The nanobody covered a sheet of strands on the mitochondrial import protein Tim21, together with neighboring loops and the chain's C-terminal tail. All structures and binding verdicts here came from computation, not experiment. Residues are numbered sequentially along each chain, without an antibody scheme.

Target sequence: MFVAGYKIFNKALKRVQDDAQVRMRVGYPITGYGQESRNRAARQRIPNRIWHDEEGVEHVEVNFYIRGPHGAGKVFAEMFNDQADKQWKYTYLIVQIQAPSQAQLILESYLPSYNAAN

Starting nanobody: EVQLVESGGGLVRAGGSLRLSCAASLRASDFNGSIMGWFRQDPGKEREFVAAILVRFGVTSYPDSVKGRFTISKDNARNAVYLQMNNLKPEDTAVYYCAVDPYEERRPRGYNYWGQGTQVTVSS

Co-folded model of the target and the binder:
């Protein structure tokens, strides 16, 4: 039904739209789109990568642009569907502000501190 | 099979510095998308997290015990990460291990590959 890439895009966009530091840099409201194109349908295609690891865990990476009244940026997100609770969790959510001035904002970062057995 | 090779351990006086290196046998794109980490372990204890870096974006994480003293960094040209350890204390004495969570989608997320370890000894 839902493409996993679109689901994760919506989660990441909502989190970005609600972030005070992003709002301070680019203004509000904030719109998200997949590509720079005159074609409306192409703008709505969100670049994404979907895979299942050897444990069967689904991973989704999305990249997209944002624009607000005062600026713009690019968003990079990766999430996985945690088998323990079947909830989507961030590995990272990064916003690179491109205008009015360059900055990198780390909205979510859950770098693993665990030892996975193989 | 991913291989990690640590170097740079040794004996140093308290207050001194060491720099550890870890080279990874990964394709450049796999390294760039990876999370690399440093852990340490005393005999008879569990491994303790020391530092991590999300290589692509340079995002780092440290526990309070080393924050401000240790710095993880990367060198994409060499597929390597470094741990700069300053103001070393006797309690930093341990075997230090490099670990990687590679970008390749055929693995569970987590540090699945570990180096052999390098001994760091801090004397009073």

Initially, the binder's CDR2 lay against the target's F76, Y92, I94 and I106, while CDR3 reached the charged R49 and E61. Residues from all three CDRs and the framework met the target's tail at L111, P112 and S113. Each candidate was built on the best design so far and compared with it.

Given R56->F + Y103->L, binding was expected to be greatly diminished. In CDR2, R56 had rested on the target's F76; in CDR3, Y103 had lain against the target's R49 and hydrogen-bonded to E61. Leucine lacks the hydroxyl for that bond, but without a reliable pose neither substitution could be singled out.

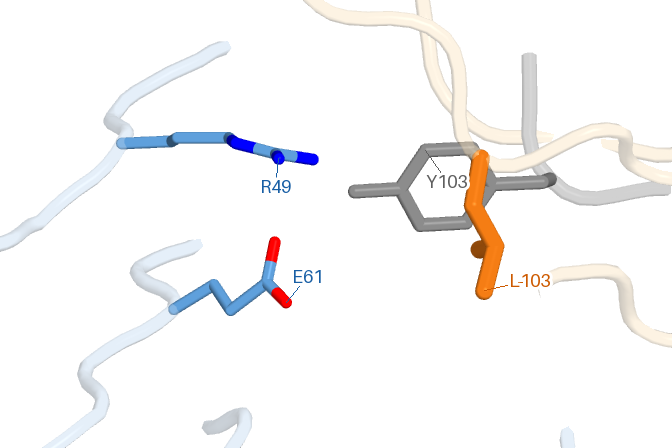
Y103->L beside target R49 and E61, with the old side chain gray, the new one orange and target residues blue. These views use one predicted model apiece and draw its polar contacts as dashes; the text follows the consensus of the predictions, so the two can differ.

The F57->L + V59->Y change seemed to hurt predicted binding badly, and no dependable complex emerged. These CDR2 residues had covered a hydrophobic patch on the target, F57 touching F76, Y92 and I94, and V59 touching I106. Leucine may have filled too little space, or tyrosine demanded too much.

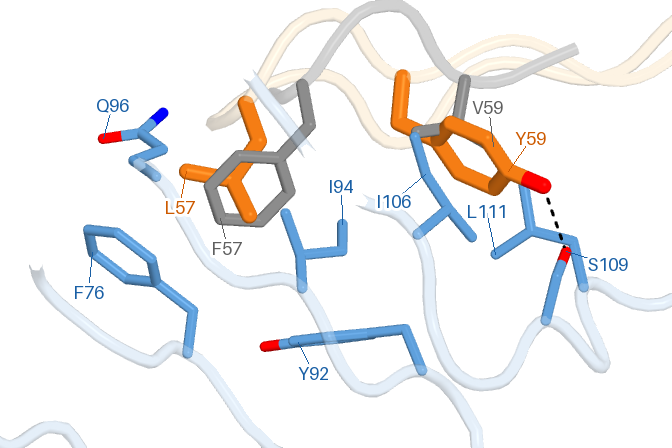
F57->L + V59->Y near target F76, Y92, I94 and I106.

For I35->W + R107->M, the computed verdict was much weaker binding, with the pose unresolved. I35 in CDR1 had sat against the target's L111 and P112, where tryptophan was possibly too bulky. R107 in CDR3 had only grazed the target's D53, although methionine also removed a positive charge near an acidic loop.

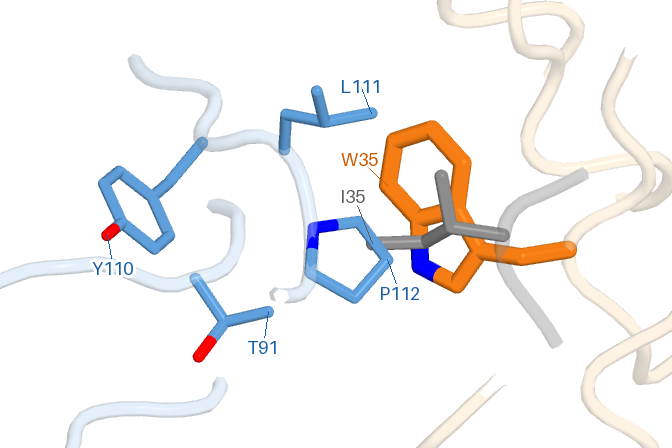
I35->W near target L111 and P112.

With E105->K + Y111->S, both in CDR3, the binder appeared in the model to bind far less tightly. K105 formed a salt bridge with the target's E54, which glutamate had only brushed. Serine, however, lost the packing and backbone hydrogen bond that Y111 had made with the target's P112. The pose shifted, and the binder's I35 and L54 lost contacts with the tail, suggesting that new salt bridges could not replace that grip.

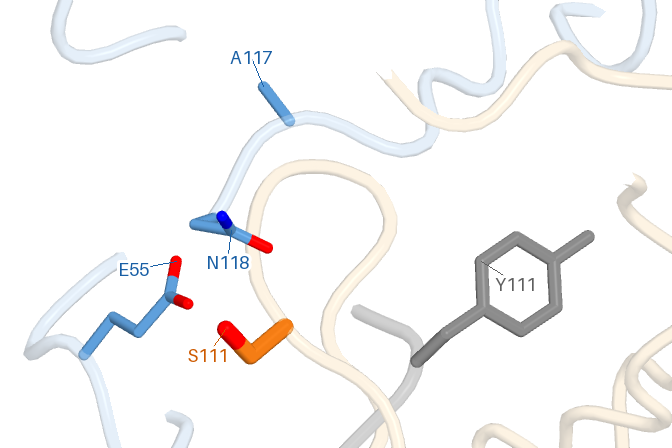
Y111->S near target E55, A117 and N118, with the old binder laid onto the new pose.

The F57->L + Y111->R mutant was predicted to bind much less avidly and had no trustworthy pose. It removed two aromatic rings, one from the target's hydrophobic patch and one from its P112. Either loss could have been responsible.

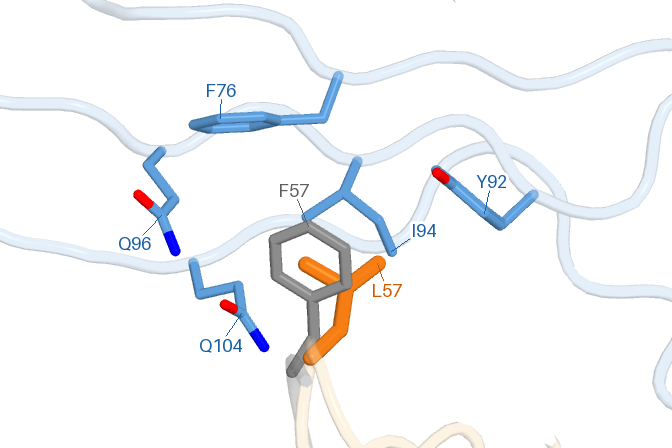
F57->L near target F76, Y92 and I94, with the variant laid onto the earlier pose.

Given R56->Q + R109->Y, binding was expected to improve, and this candidate became the best design so far. Q56 gave up the contact with the target's F76 and made no stable replacement. In CDR3, R109 had scarcely reached the target's D53 and Y114, whereas Y109 hydrogen-bonded to D82 and the backbone of Q83. Those bonds plausibly explained the gain, though the substitutions were not separated.

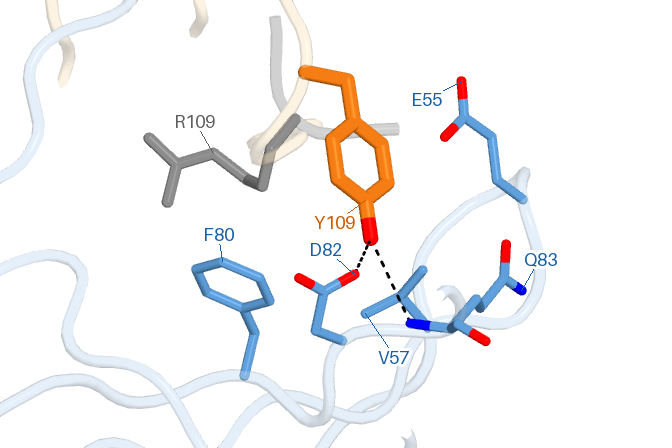
R109->Y near target F80, D82 and Q83, with the old binder laid onto the new pose.

The L54->H + Y109->R change seemed to hurt computed binding severely. H54 in CDR2 kept leucine's contact with the target's Y92 and added L111. R109 lost the bonds to the target's D82 and Q83 and, in a shifted pose, paired with E78 while approaching the like-charged R49. The binder's R106 and R107 also lost salt bridges, consistent with a displaced CDR3.

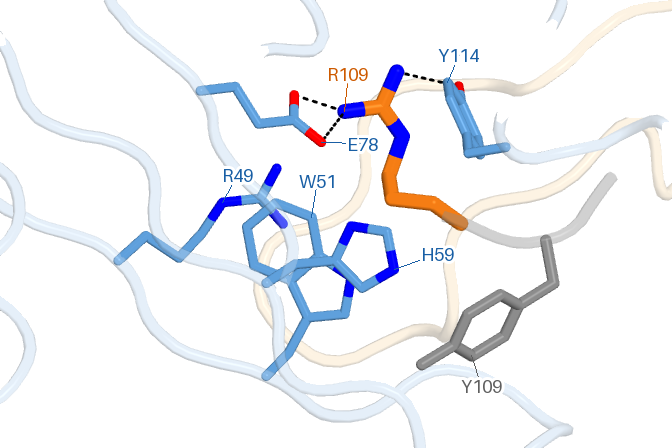
Y109->R near target R49, W51 and E78, with the old binder laid onto the new pose.

For S61->T + E104->M, the prediction was sharply weakened binding and no credible pose. S61 in CDR2 had touched the target's L111, and E104 in CDR3 had skimmed its R49. These modest contacts did not explain so large a drop.

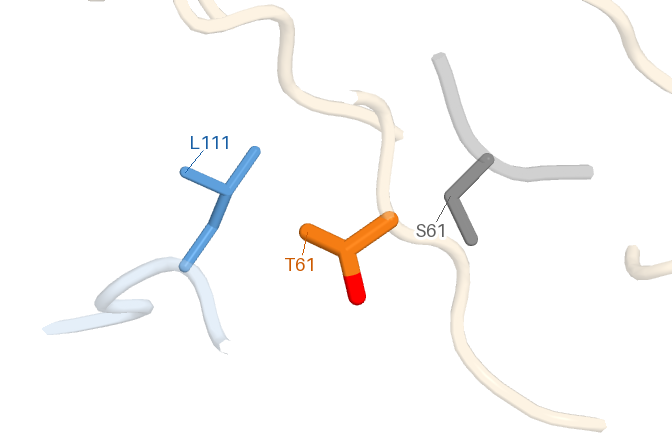
S61->T beside target L111.

With E105->R + P108->A, the binder was modelled to bind more tightly, and both CDR3 substitutions were carried forward. R105 made no lasting contact but removed a negative charge from beside the target's E54. A108 kept proline's contact with the target's F80, added V57 and formed a backbone hydrogen bond to D53. Unlike proline, alanine has a backbone NH to donate, so both hydrogen bonding and charge relief may have contributed.

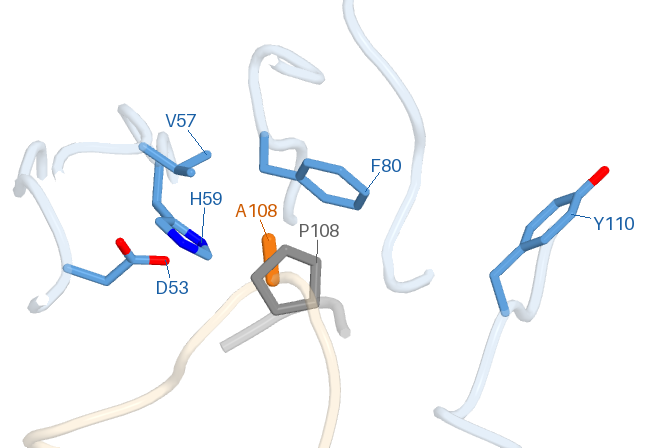
P108->A near target D53, V57 and F80.

The G33->K + D101->N mutant was predicted to bind about as well as the best design so far and was not kept. Position 33 in CDR1 made no persistent target contact with either residue. N101 in CDR3 just reached the target's P112, which aspartate had not, while the binder's F57 lost contact with the target's Y92.

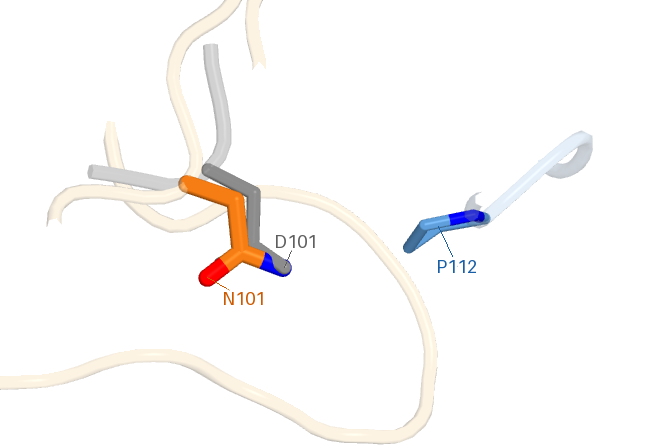
D101->N beside target P112.

Given L54->W + Y109->M, binding was expected to fall steeply. W54 retained the target's Y92 and L111 and added T91. Methionine, lacking a ring and a hydroxyl, met only the target's Y110, whereas Y109 had lain on V57, F80, D82 and Y114 and made its hydrogen bonds. That loss seemed the likelier cause, although tryptophan's bulk was not ruled out.

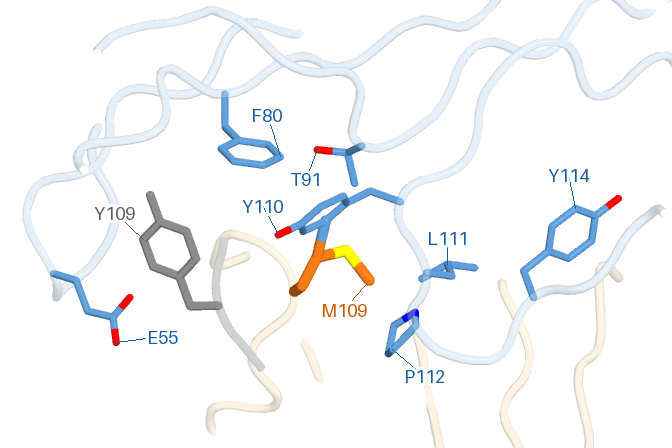
Y109->M near target F80, Y110 and Y114.

The S34->A + D101->N change seemed to help predicted binding, and both substitutions were retained. Neither serine nor alanine at CDR1 position 34 steadily touched the target, and N101 again only skimmed its P112. Elsewhere, the binder's R105 gained packing on the target's W51 and R106 a backbone bond to H59, while F57 lost the target's Y92. Because D101->N had brought no gain alongside G33->K, A34 may have mattered, perhaps indirectly through loop shape.

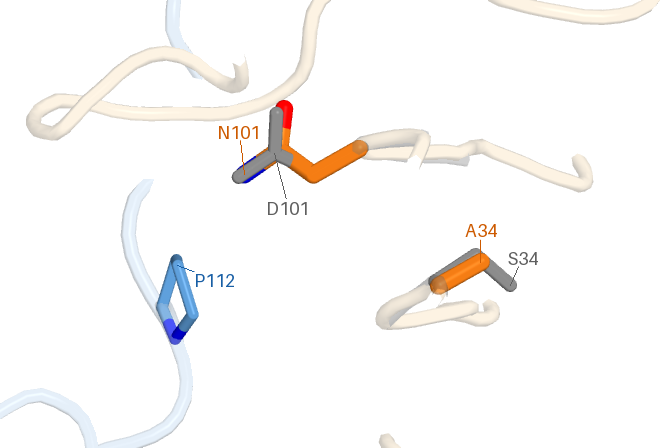
S34->A + D101->N with target P112.

For I35->Y + Y111->H, the computed outcome was far weaker binding. Y35 still met the target's L111 and P112 and added T91, but H111 left P112 and hydrogen-bonded to E55 instead. The binder moved, and its framework residues F39 and F49 came off the target's S113. A bulkier residue at 35 or a shorter one at 111 may have unseated the tail.

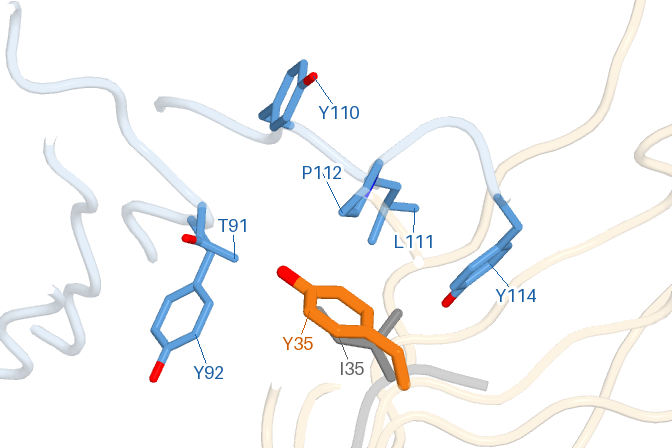
I35->Y near target T91, L111 and P112.

With F57->E + Y103->D, the binder appeared by computation to bind much less tightly, and its placement was uncertain. F57 had covered the target's F76, I94, Q96 and Q104, a partly hydrophobic site that probably disfavored a charge. Y103 had stacked against and hydrogen-bonded to the target's R49 and E61. Aspartate was shorter and risked repelling that glutamate.

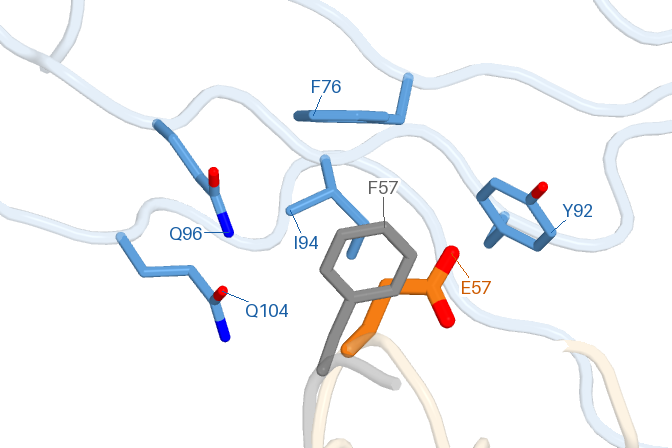
F57->E near target F76, I94, Q96 and Q104, with the variant laid onto the earlier pose.

The A108->P + Y109->R mutant, which restored two starting residues, was predicted to bind far less avidly. P108 kept the target's F80 but lost V57 and the backbone bond to D53. R109 formed a salt bridge with the target's D82 but lost tyrosine's packing on V57, F80 and Q83. Charge pairing apparently did not make up for these losses.

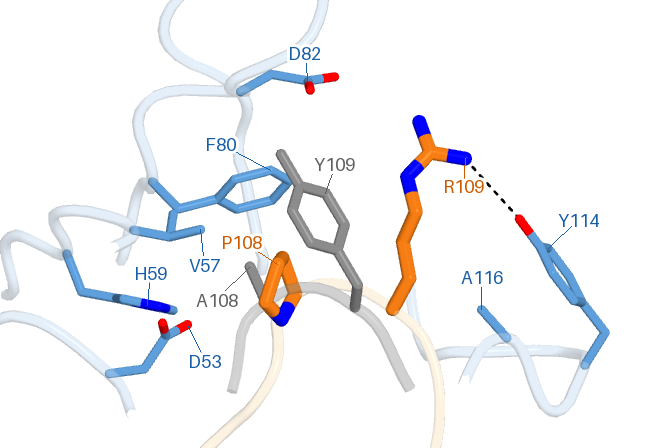
A108->P + Y109->R near target D53, V57, F80 and D82.

The best design overall carried S34->A + R56->Q + D101->N + E105->R + P108->A + R109->Y. It was predicted to bind far better than the starting nanobody, with a confidently modelled interface.

Final nanobody: EVQLVESGGGLVRAGGSLRLSCAASLRASDFNGAIMGWFRQDPGKEREFVAAILVQFGVTSYPDSVKGRFTISKDNARNAVYLQMNNLKPEDTAVYYCAVNPYERRRAYGYNYWGQGTQVTVSS

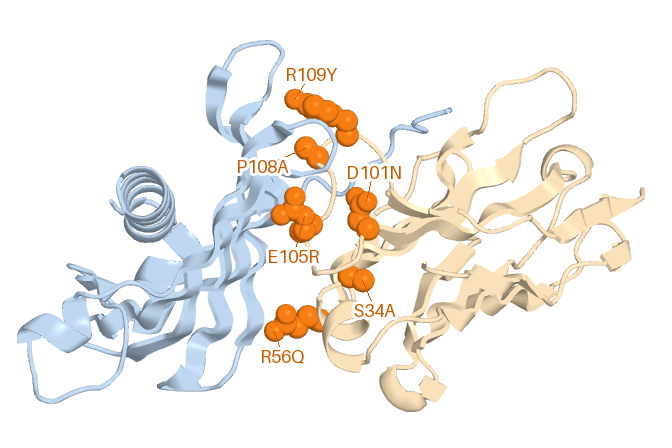
The final complex, with the target pale blue, the binder pale orange and side chains that differ from the start as orange spheres.

Taken together, the predictions favored a binder that held three regions, although paired substitutions left individual contributions uncertain. On the target's hydrophobic patch around F76, Y92, I94 and I106, they favored an aromatic F57 flanked by aliphatic L54 and V59. On its L111–N115 tail, they favored a compact I35, the framework's F39 and F49, and Y111 bonded to the backbone of the target's P112. Across the remaining strands and loops, they favored CDR3 tyrosines that both packed and hydrogen-bonded: Y103 at the target's R49 and E61, and Y109 at its F80, D82 and Q83. Between these, the binder's A108 offered a free backbone NH, and its R106 and R107 paired with the target's E78 and E55.

The predictions argued against replacing the binder's F57, Y103, Y109 or Y111, even where a salt bridge was gained, and against large aromatics at 35. They also leaned against proline at 108 and an acidic residue at 105, beside the target's E54.